Mutating a minibinder against ribonuclease VapC

The target is ribonuclease VapC from Actinomycetota.

Target sequence: MIVVDTGPLVAATISDDADHERCVGEFKRLHDSRRELLVPSFVTAEVCYIISQFGGAAPDAAILRALESDLFTLVKLTKPDLSRVATLVERYADFPLSAVDASVVAVAERLKVNEVFTLDVRHFAAVRFVHVPAFTLLPA

Starting binder sequence: SYYTRVGMAVRADLIRRIRAGGSTTEELLRAGFERAKERFRAMGVNVSEEELRLVAEEEVRRALAAQ

Computed backbone of the complex, before any changes:
């Protein structure tokens, strides 16, 4: 299982993004390797928000259809997840760590996932986790 | 992530400056810093000057790599 952050989904959807080819290639590699890609619900909302502002309605619909597919597993946040998100946001207020990024951490902790697909290496590398000393960050 | 949203806007501005030509790396870093500061402020998000500098460094690196 791999938890997916907002950055790679946006990059893979917007064809002129500087990281487009890198993220499309990584999603293909992970799919071909039969890896389960977990997308927290807060990430879904943020992706749609960003794409509507930079890409418009057609890419917004395209990402929604991709998220509907068997490539991704959508993960709802639980009430304990929201409690953990609140704690993380307070602890890392000086970053600041957003509630969306904190939800990636909370879902990974609850599901015992060691791998996160993100372009925000510096902030995810700095977060302290309950279940492991550090995430393995993709793409490598 | 606040950094994804700000990063995309900063990078777009830096790519325009690089394509126009005549910008030094120091000028790109300063422009990236000021743009990131403006974008975070518009979102109501407080970010340290060190974080703004790191955003500018990352987005300059990514904008140059895109050329």
């Amino acid at each position: 299982m791999i938890v997916v952050d907002t950055g790679p989904l946006v990059a893979a959807t917007i064809s002129d993004d500087a990281d487009h080819e890198r993220c499309v290639g990584e999603f293909k590699r992970l799919h071909d390797s039969r890896r389960e890609l977990l997308v927290p619900s807060f990430v879904t909302a943020e992706v749609c928000y960003i794409i509507s502002q930079f890409g418009g309605a057609a890419p917004d619909a395209a990402i929604l259809r991709a998220l509907e597919s068997d490539l991704f597993t959508l993960v709802k946040l639980t009430k304990p997840d929201l409690s953990r998100v609140a704690t993380l946001v307070e602890r890392y207020a000086d970053f600041p760590l957003s509630a969306v990024d904190a939800s990636v951490v909370a879902v990974a902790e609850r599901l015992k996932v060691n791998e996160v697909f993100t372009l925000d290496v510096r902030h995810f590398a700095a977060v302290r986790f309950v279940h492991v000393p550090a995430f393995t960050l993709l793409p490598a | 992530s606040y950094y994804t949203r700000v990063g995309m806007a900063v990078r777009a501005d830096l790519i325009r400056r690089i394509r126009a030509g005549g910008s030094t790396t120091e000028e790109l870093l300063r422009a990236g810093f000021e743009r990131a500061k403006e974008r975070f402020r518009a979102m109501g998000v407080n970010v340290s000057e060190e974080e703004l500098r790191l955003v500018a460094e990352e987005e300059v690196r990514r904008a140059l790599a895109a050329q």

Nothing here is measured in a lab: the structures are predicted, and each effect is judged from the computed interface.

Step 1. What happens when the binder has histidine in place of Ser1, phenylalanine in place of Tyr2 and serine in place of Arg5? Result: The variant ranks worse than the starting design, which remains the current lead. In the lead, Ser1 hydrogen-bonds to the target's Glu46 and Asp101, Tyr2 rests against target Pro96 and Ser98, and Arg5 lies against target Ile50. The variant cannot be placed reliably on the target, so which of these contacts matters is unclear.

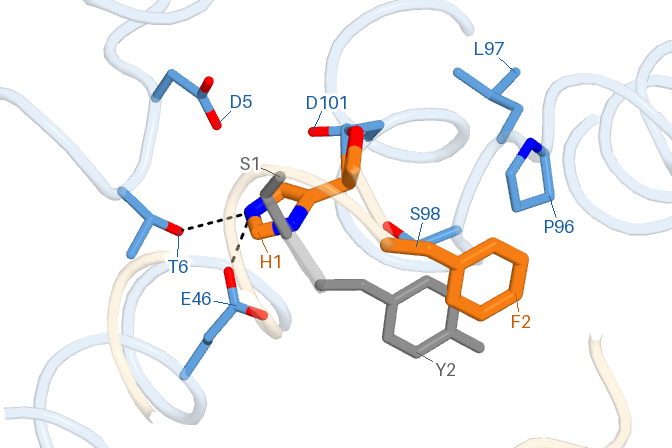
Histidine in place of Ser1 and phenylalanine in place of Tyr2, with old side chains gray, new ones orange and target residues, including Glu46, Pro96, Ser98 and Asp101, blue. In every panel, a dashed line is a polar contact in that particular model; the description keeps to bonds found in a majority of the models.

Step 2. What about methionine in place of Leu54 and isoleucine in place of Arg62, both in the binder's third helix? Result: This pair comes out behind and is dropped. Leu54 sits against the target's Arg122, and Arg62 forms a salt bridge with target Asp19. Isoleucine has no charge to offer that aspartate, a plausible cost, although the variant's position is too uncertain to show it.

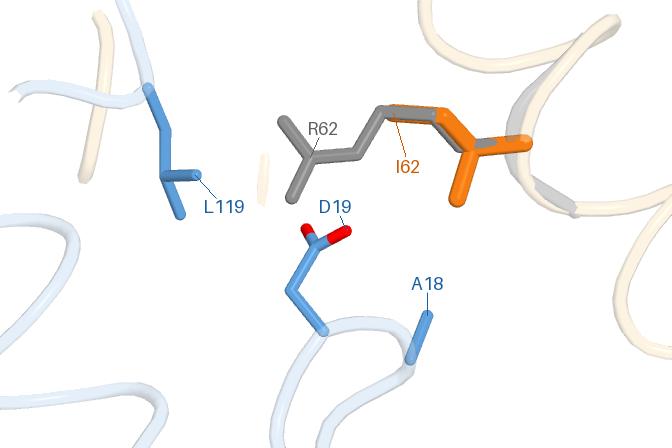
Isoleucine in place of Arg62, laid onto the earlier design's pose near target Ala18, Asp19 and Leu119.

Step 3. How does the binder fare with phenylalanine in place of Tyr3 and methionine in place of Arg62? Result: It scores below the current lead, which stands. Tyr3 touches the target's Phe95, Pro96 and His123 and hydrogen-bonds to the Phe95 backbone. Phenylalanine lacks tyrosine's hydroxyl, and methionine cannot form the salt bridge to target Asp19. Either loss could matter, but there is no dependable model of this complex to check.

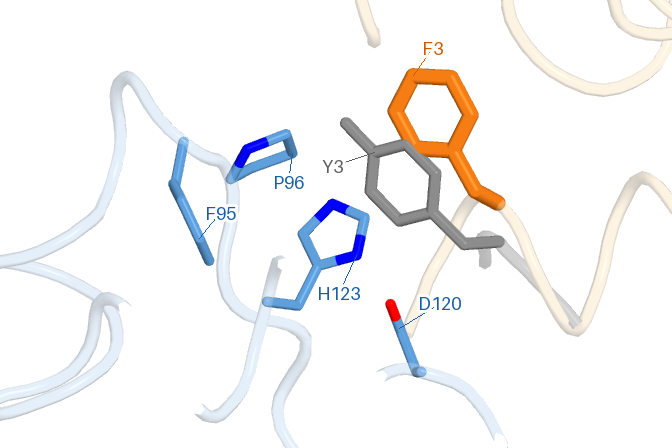
Phenylalanine in place of Tyr3, beside target Phe95, Pro96, Asp120 and His123.

Step 4. What follows from serine in place of Thr4 and leucine in place of Met8, in the binder's first helix? Result: The pair is predicted to be damaging and is not kept. Thr4 only grazes the target's Gly7 and Ile50, whereas Met8 lies on a hydrophobic patch formed by target Val10, Ile50 and Phe54. Shorter, branched leucine may fit that patch less well, though the prediction settles on no clear arrangement.

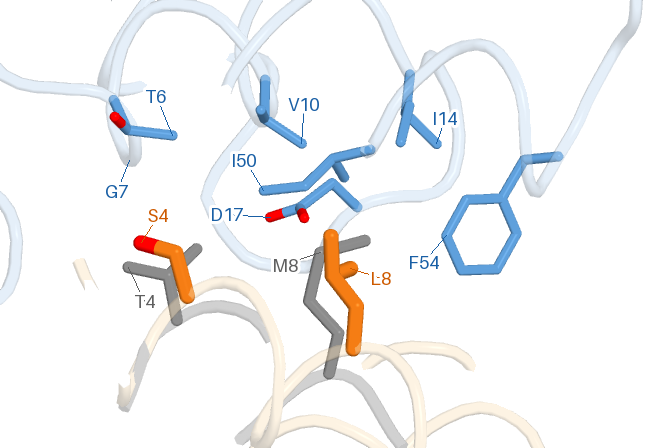
Leucine in place of Met8 and serine in place of Thr4, near target Gly7, Val10, Ile50 and Phe54.

Step 5. What if the binder takes valine in place of Tyr2, phenylalanine in place of Val47 and leucine in place of Val55? Result: It ranks worse, leaving the lead unchanged. Val47 only brushes the target's Phe95 and Pro96, and Val55 has no lasting target contact. Losing the Tyr2 ring from target Pro96 and Ser98 is one possible cause, but the variant's placement is too doubtful to tell.

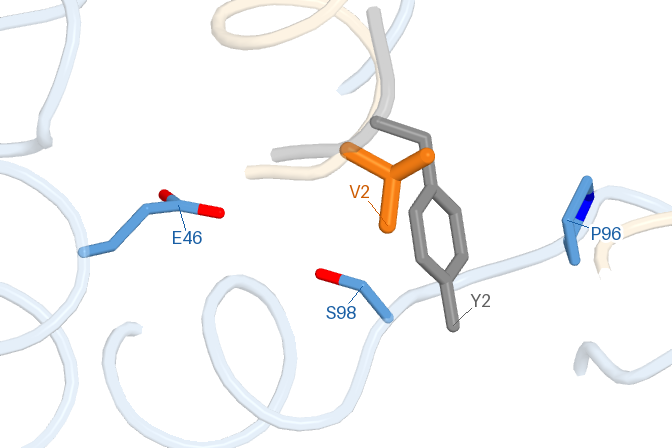
Valine in place of Tyr2, with target Glu46, Pro96 and Ser98.

Step 6. What is the effect of tyrosine in place of Met8 and glutamate in place of Ala9, in the binder's first helix? Result: The variant comes out far ahead in the prediction and becomes the current lead, carrying both mutations forward. Tyr8 keeps methionine's contacts with the target's Val10, Ile50 and Phe54, and also touches and hydrogen-bonds to target Asp17. Glu9 grazes target Phe54, where Ala9 had no steady contact, and binder Arg5 gains a salt bridge to target Glu46. A ring tipped with a hydroxyl seems well suited to a hydrophobic patch bordered by an acid, though this step does not separate the two mutations.

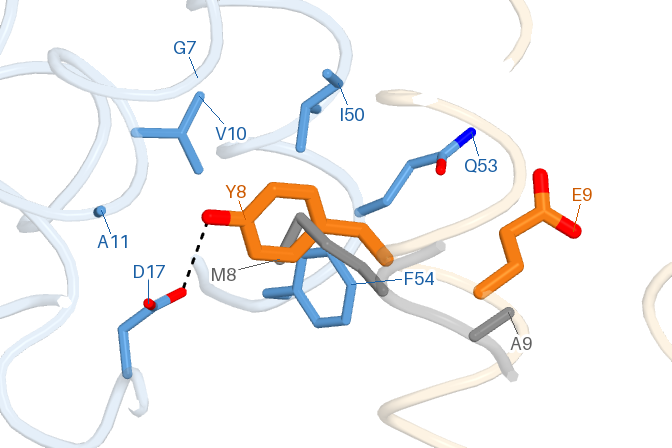
Tyrosine in place of Met8 and glutamate in place of Ala9, near target Val10, Asp17, Ile50 and Phe54.

Step 7. How does the binder respond to leucine in place of Arg5 and histidine in place of Tyr8? Result: It scores below the current lead, and neither mutation is retained. Leu5 still lies against the target's Glu46, Tyr49 and Ile50, but without the salt bridge to Glu46. His8 keeps the hydrophobic patch but loses target Asp17. Since most of the packing survives, the missing polar interactions are the likely cost.

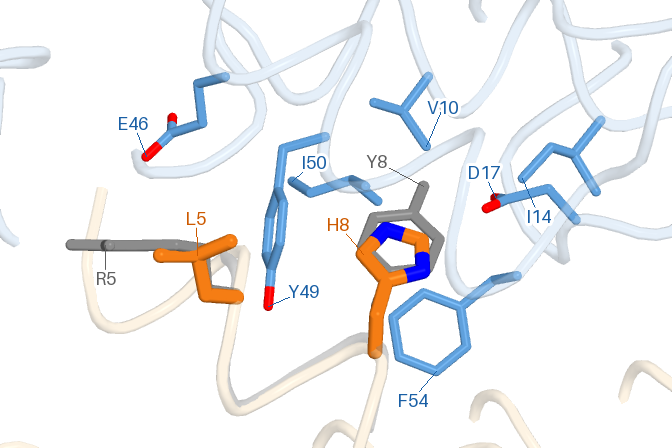
Histidine in place of Tyr8 and leucine in place of Arg5, among target Val10, Asp17, Glu46, Tyr49, Ile50 and Phe54.

Step 8. What happens with glutamate in place of Asp13 in the binder's first helix, plus alanine in place of Gly32 and tyrosine in place of Met43 in its second? Result: The design ranks far better and becomes the current lead, with all three kept. None of the old residues touches the target steadily, and of the new ones only Tyr43 brushes it, at Tyr49. The binder shifts as a whole, however. Its Glu9 now rests against and hydrogen-bonds to target Tyr49, and its Ser1 meets target His123. The hydrogen bonds from Ser1 to target Glu46 and from Tyr3 to target Phe95 disappear, as does the close packing of Arg5 against Glu46. Alanine and glutamate favor helices more than glycine and aspartate do, which may steady the fold, but the contacts alone do not explain so large a gain.

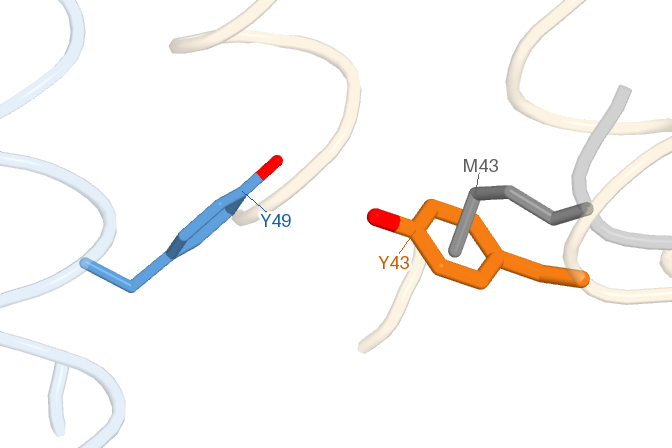
Tyrosine in place of Met43, beside target Tyr49.

Step 9. What about leucine in place of Ala12, valine in place of Ile15 and proline in place of Arg62 in the binder? Result: The variant comes out far behind and is discarded. In the first helix, Leu12 meets the target's Gln53 and Phe54 as alanine does, but shorter Val15 no longer reaches Phe54. Pro62 gives up the salt bridge to target Asp19 and may distort the third helix. Binder Arg5 and Glu9 also lose contact with target Tyr49, so several losses could contribute.

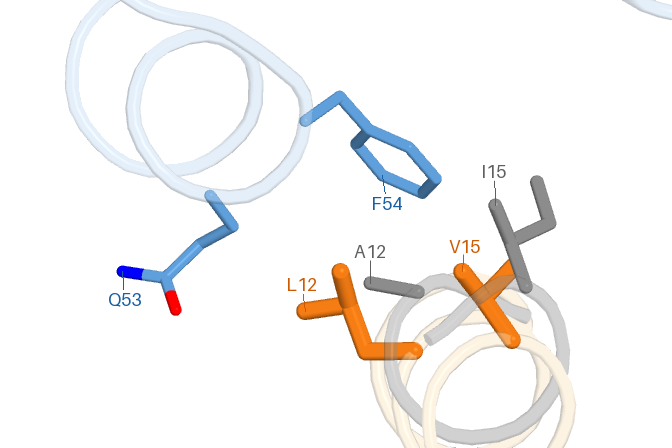
Leucine in place of Ala12 and valine in place of Ile15, beside target Gln53 and Phe54.

Step 10. What comes of proline in place of Glu51, methionine in place of Arg62 and glycine in place of Ala66, all in the binder's third helix? Result: The set ranks worse, and the lead stays. Pro51 loses a faint contact with the target's Arg122, Met62 trades the salt bridge to target Asp19 for contact with neighboring Ala18, and Gly66 only skims target Asp16, where alanine rests against it. The lost charge pair may be responsible, as may the poor helix-forming tendency of proline and glycine.

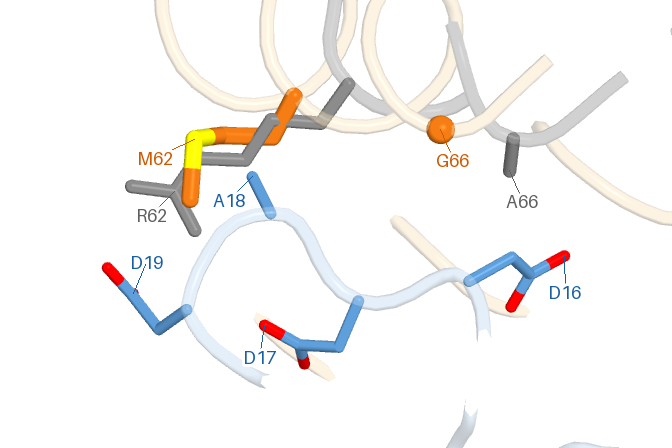
Methionine in place of Arg62 and glycine in place of Ala66, along target Asp16, Asp17, Ala18 and Asp19.

Step 11. How does the binder do with isoleucine in place of Thr4 and histidine in place of Tyr8? Result: It scores far below the current lead and is set aside. Ile4, like threonine, makes only glancing contact with the target's Gly7 and Asp120. His8 again keeps the hydrophobic patch and loses target Asp17. This suggests that tyrosine's longer reach matters, although a cost from Ile4 cannot be excluded.

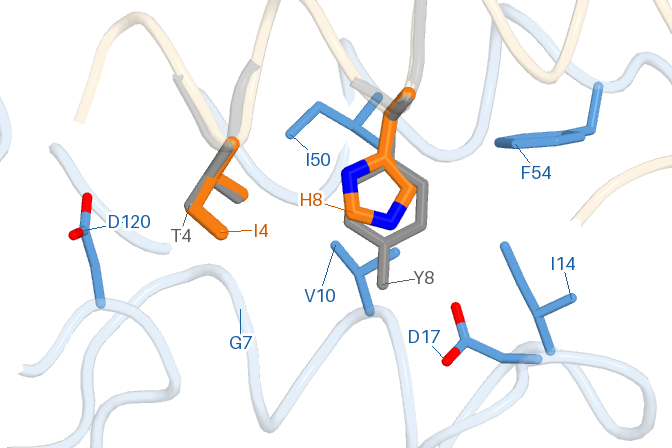
Histidine in place of Tyr8 and isoleucine in place of Thr4, near target Gly7, Val10, Asp17, Ile50, Phe54 and Asp120.

Step 12. What if the binder has alanine in place of Tyr2 and asparagine in place of Ala66? Result: The pair is predicted to be severely damaging and is not adopted. Ala2 loses the contacts with the target's Pro96 and Ser98. Asn66 stays against target Asp16 and adds a hydrogen bond to its backbone, while binder Arg5 and Glu9 gain packing against target Glu46 and Gln53, respectively. Aromatic rings sit well against proline, and losing this one probably outweighs those additions.

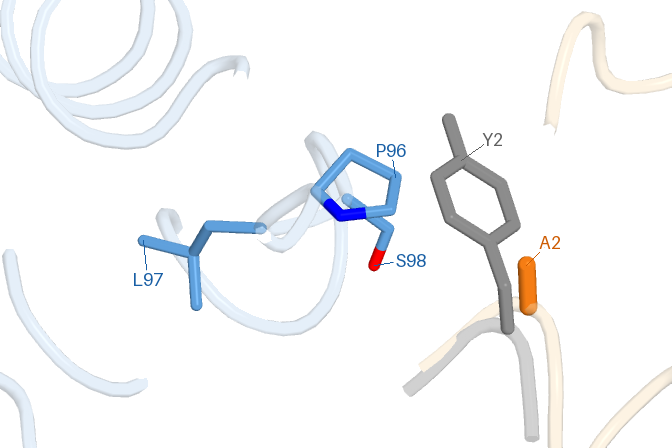
Alanine in place of Tyr2, beside target Pro96, Leu97 and Ser98.

Step 13. What is the effect on the binder of leucine in place of Tyr8, leucine in place of Ile15 and arginine in place of Ala65? Result: It ranks far worse, so the lead holds. In the lead, Ile15 touches the target's Phe54, and Ala65 has no steady partner on the target. Leu8 cannot supply tyrosine's hydrogen bond to target Asp17, a reasonable suspect, but the variant has no trustworthy placement from which to read contacts.

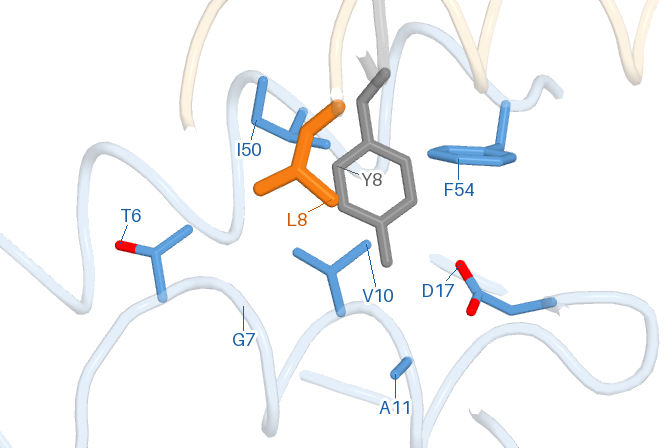
Leucine in place of Tyr8, near target Val10, Asp17, Ile50 and Phe54.

Step 14. What follows from tyrosine in place of Arg11 in the binder's first helix and valine in place of Gly44 in a loop? Result: The variant comes out far behind, and both mutations are dropped. Tyr11 hydrogen-bonds to the target backbone at Asp16 and Ala18 and touches target Asp17 and Phe54, but arginine's salt bridge to Asp17 is gone. Val44 loses a light touch on target Pro96. Elsewhere, the binder gains contacts with target Glu46 and Gln53 and loses some with Tyr49 and His123. The new hydrogen bonds may not make up for the charge pair, or the loop may need glycine's flexibility.

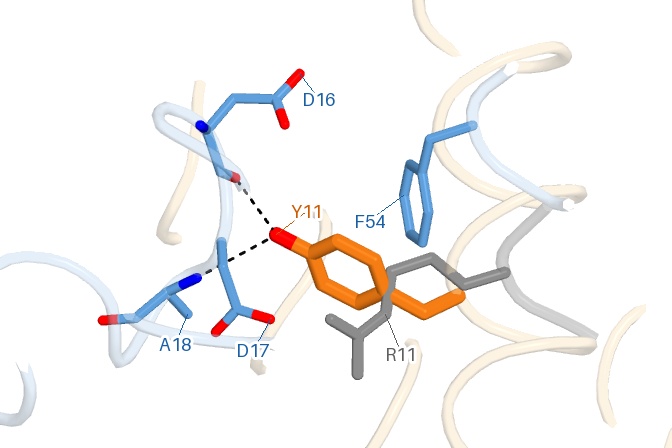
Tyrosine in place of Arg11, with target Asp16, Asp17, Ala18 and Phe54.

Step 15. How does the binder fare with methionine in place of Tyr8, arginine in place of Ala12 and aspartate in place of Glu13? Result: It scores far below the current lead, which is retained. Two mutations restore starting residues, removing the hydroxyl that bonds to the target's Asp17 and undoing part of step 8. Arg12 puts a long, charged side chain where alanine fits against target Gln53 and Phe54. Any of these could contribute, and the modelled complex is too uncertain to distinguish them.

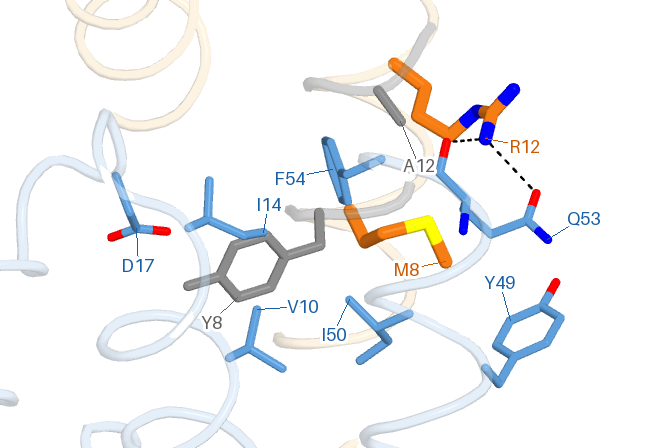
Methionine in place of Tyr8 and arginine in place of Ala12, near target Val10, Asp17, Ile50, Gln53 and Phe54.

Step 16. What happens when the binder takes phenylalanine in place of Ala12, leucine in place of Arg39 and tyrosine in place of Arg62? Result: The design ranks far worse and is not kept. Phe12 leaves the target's Gln53 and lies against its Ile14, Ile50 and Phe54, while binder Tyr8 loses Phe54, which suggests crowding. Leu39, in the second helix, loses a faint contact with target Tyr49, and Tyr62 swaps the salt bridge to target Asp19 for contact with Ala18. Binder Arg19 gains a salt bridge to target Asp16, but target Tyr49 loses its packing with Arg5 and its hydrogen bond with Glu9.

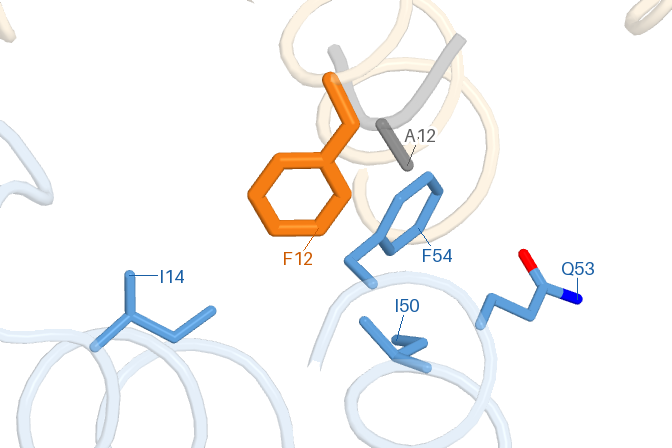
Phenylalanine in place of Ala12, among target Ile14, Ile50, Gln53 and Phe54.

The best design overall is the lead from step 8, which carries Tyr8, Glu9, Glu13, Ala32 and Tyr43. It ranks far better than the start, and its interface is predicted with confidence.

Final binder sequence: SYYTRVGYEVRAELIRRIRAGGSTTEELLRAAFERAKERFRAYGVNVSEEELRLVAEEEVRRALAAQ

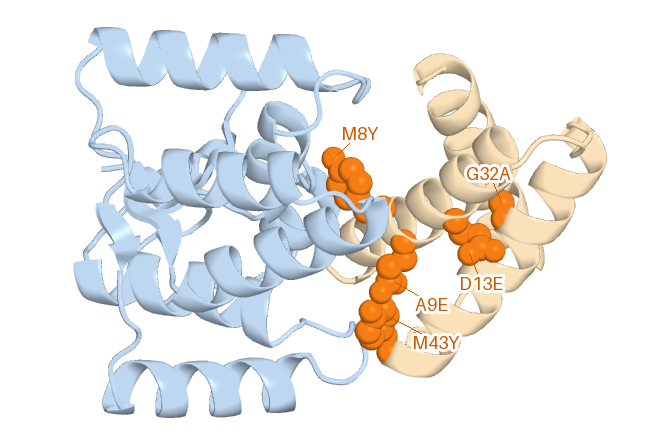
The whole final complex, with the target pale blue, the binder pale orange and the side chains that differ from the start as orange spheres.

What does this target want from a binder? The predictions favor a first helix that covers the target's hydrophobic patch at Val10, Ile50 and Phe54 while pairing with the polar residues around it. Tyrosine at binder position 8 does both, reaching target Asp17. Nearby, the favored design has a small alanine at 12 and isoleucine at 15 against target Phe54, glutamate at 9 hydrogen-bonded to target Tyr49, and arginine at 16 bonded to the backbone of target Gln53.

The predictions also favor arginines at binder positions 5, 11 and 62, opposite the target's Glu46, Asp17 and Asp19, respectively. At the binder's amino end, Ser1 hydrogen-bonds to target Asp101 and Asp120, Tyr2 covers target Pro96 and Ser98, and Tyr3 meets target His123. Binder Glu13, Ala32 and Tyr43 are favored as a group despite having little direct contact.

The changes to avoid, by these predictions, are replacing binder Tyr2 or Tyr8, exchanging the salt-bridging arginines for neutral residues, enlarging position 12, and putting proline or glycine into the third helix. Every step changes more than one residue, so each of these preferences is an inference from mutations made together.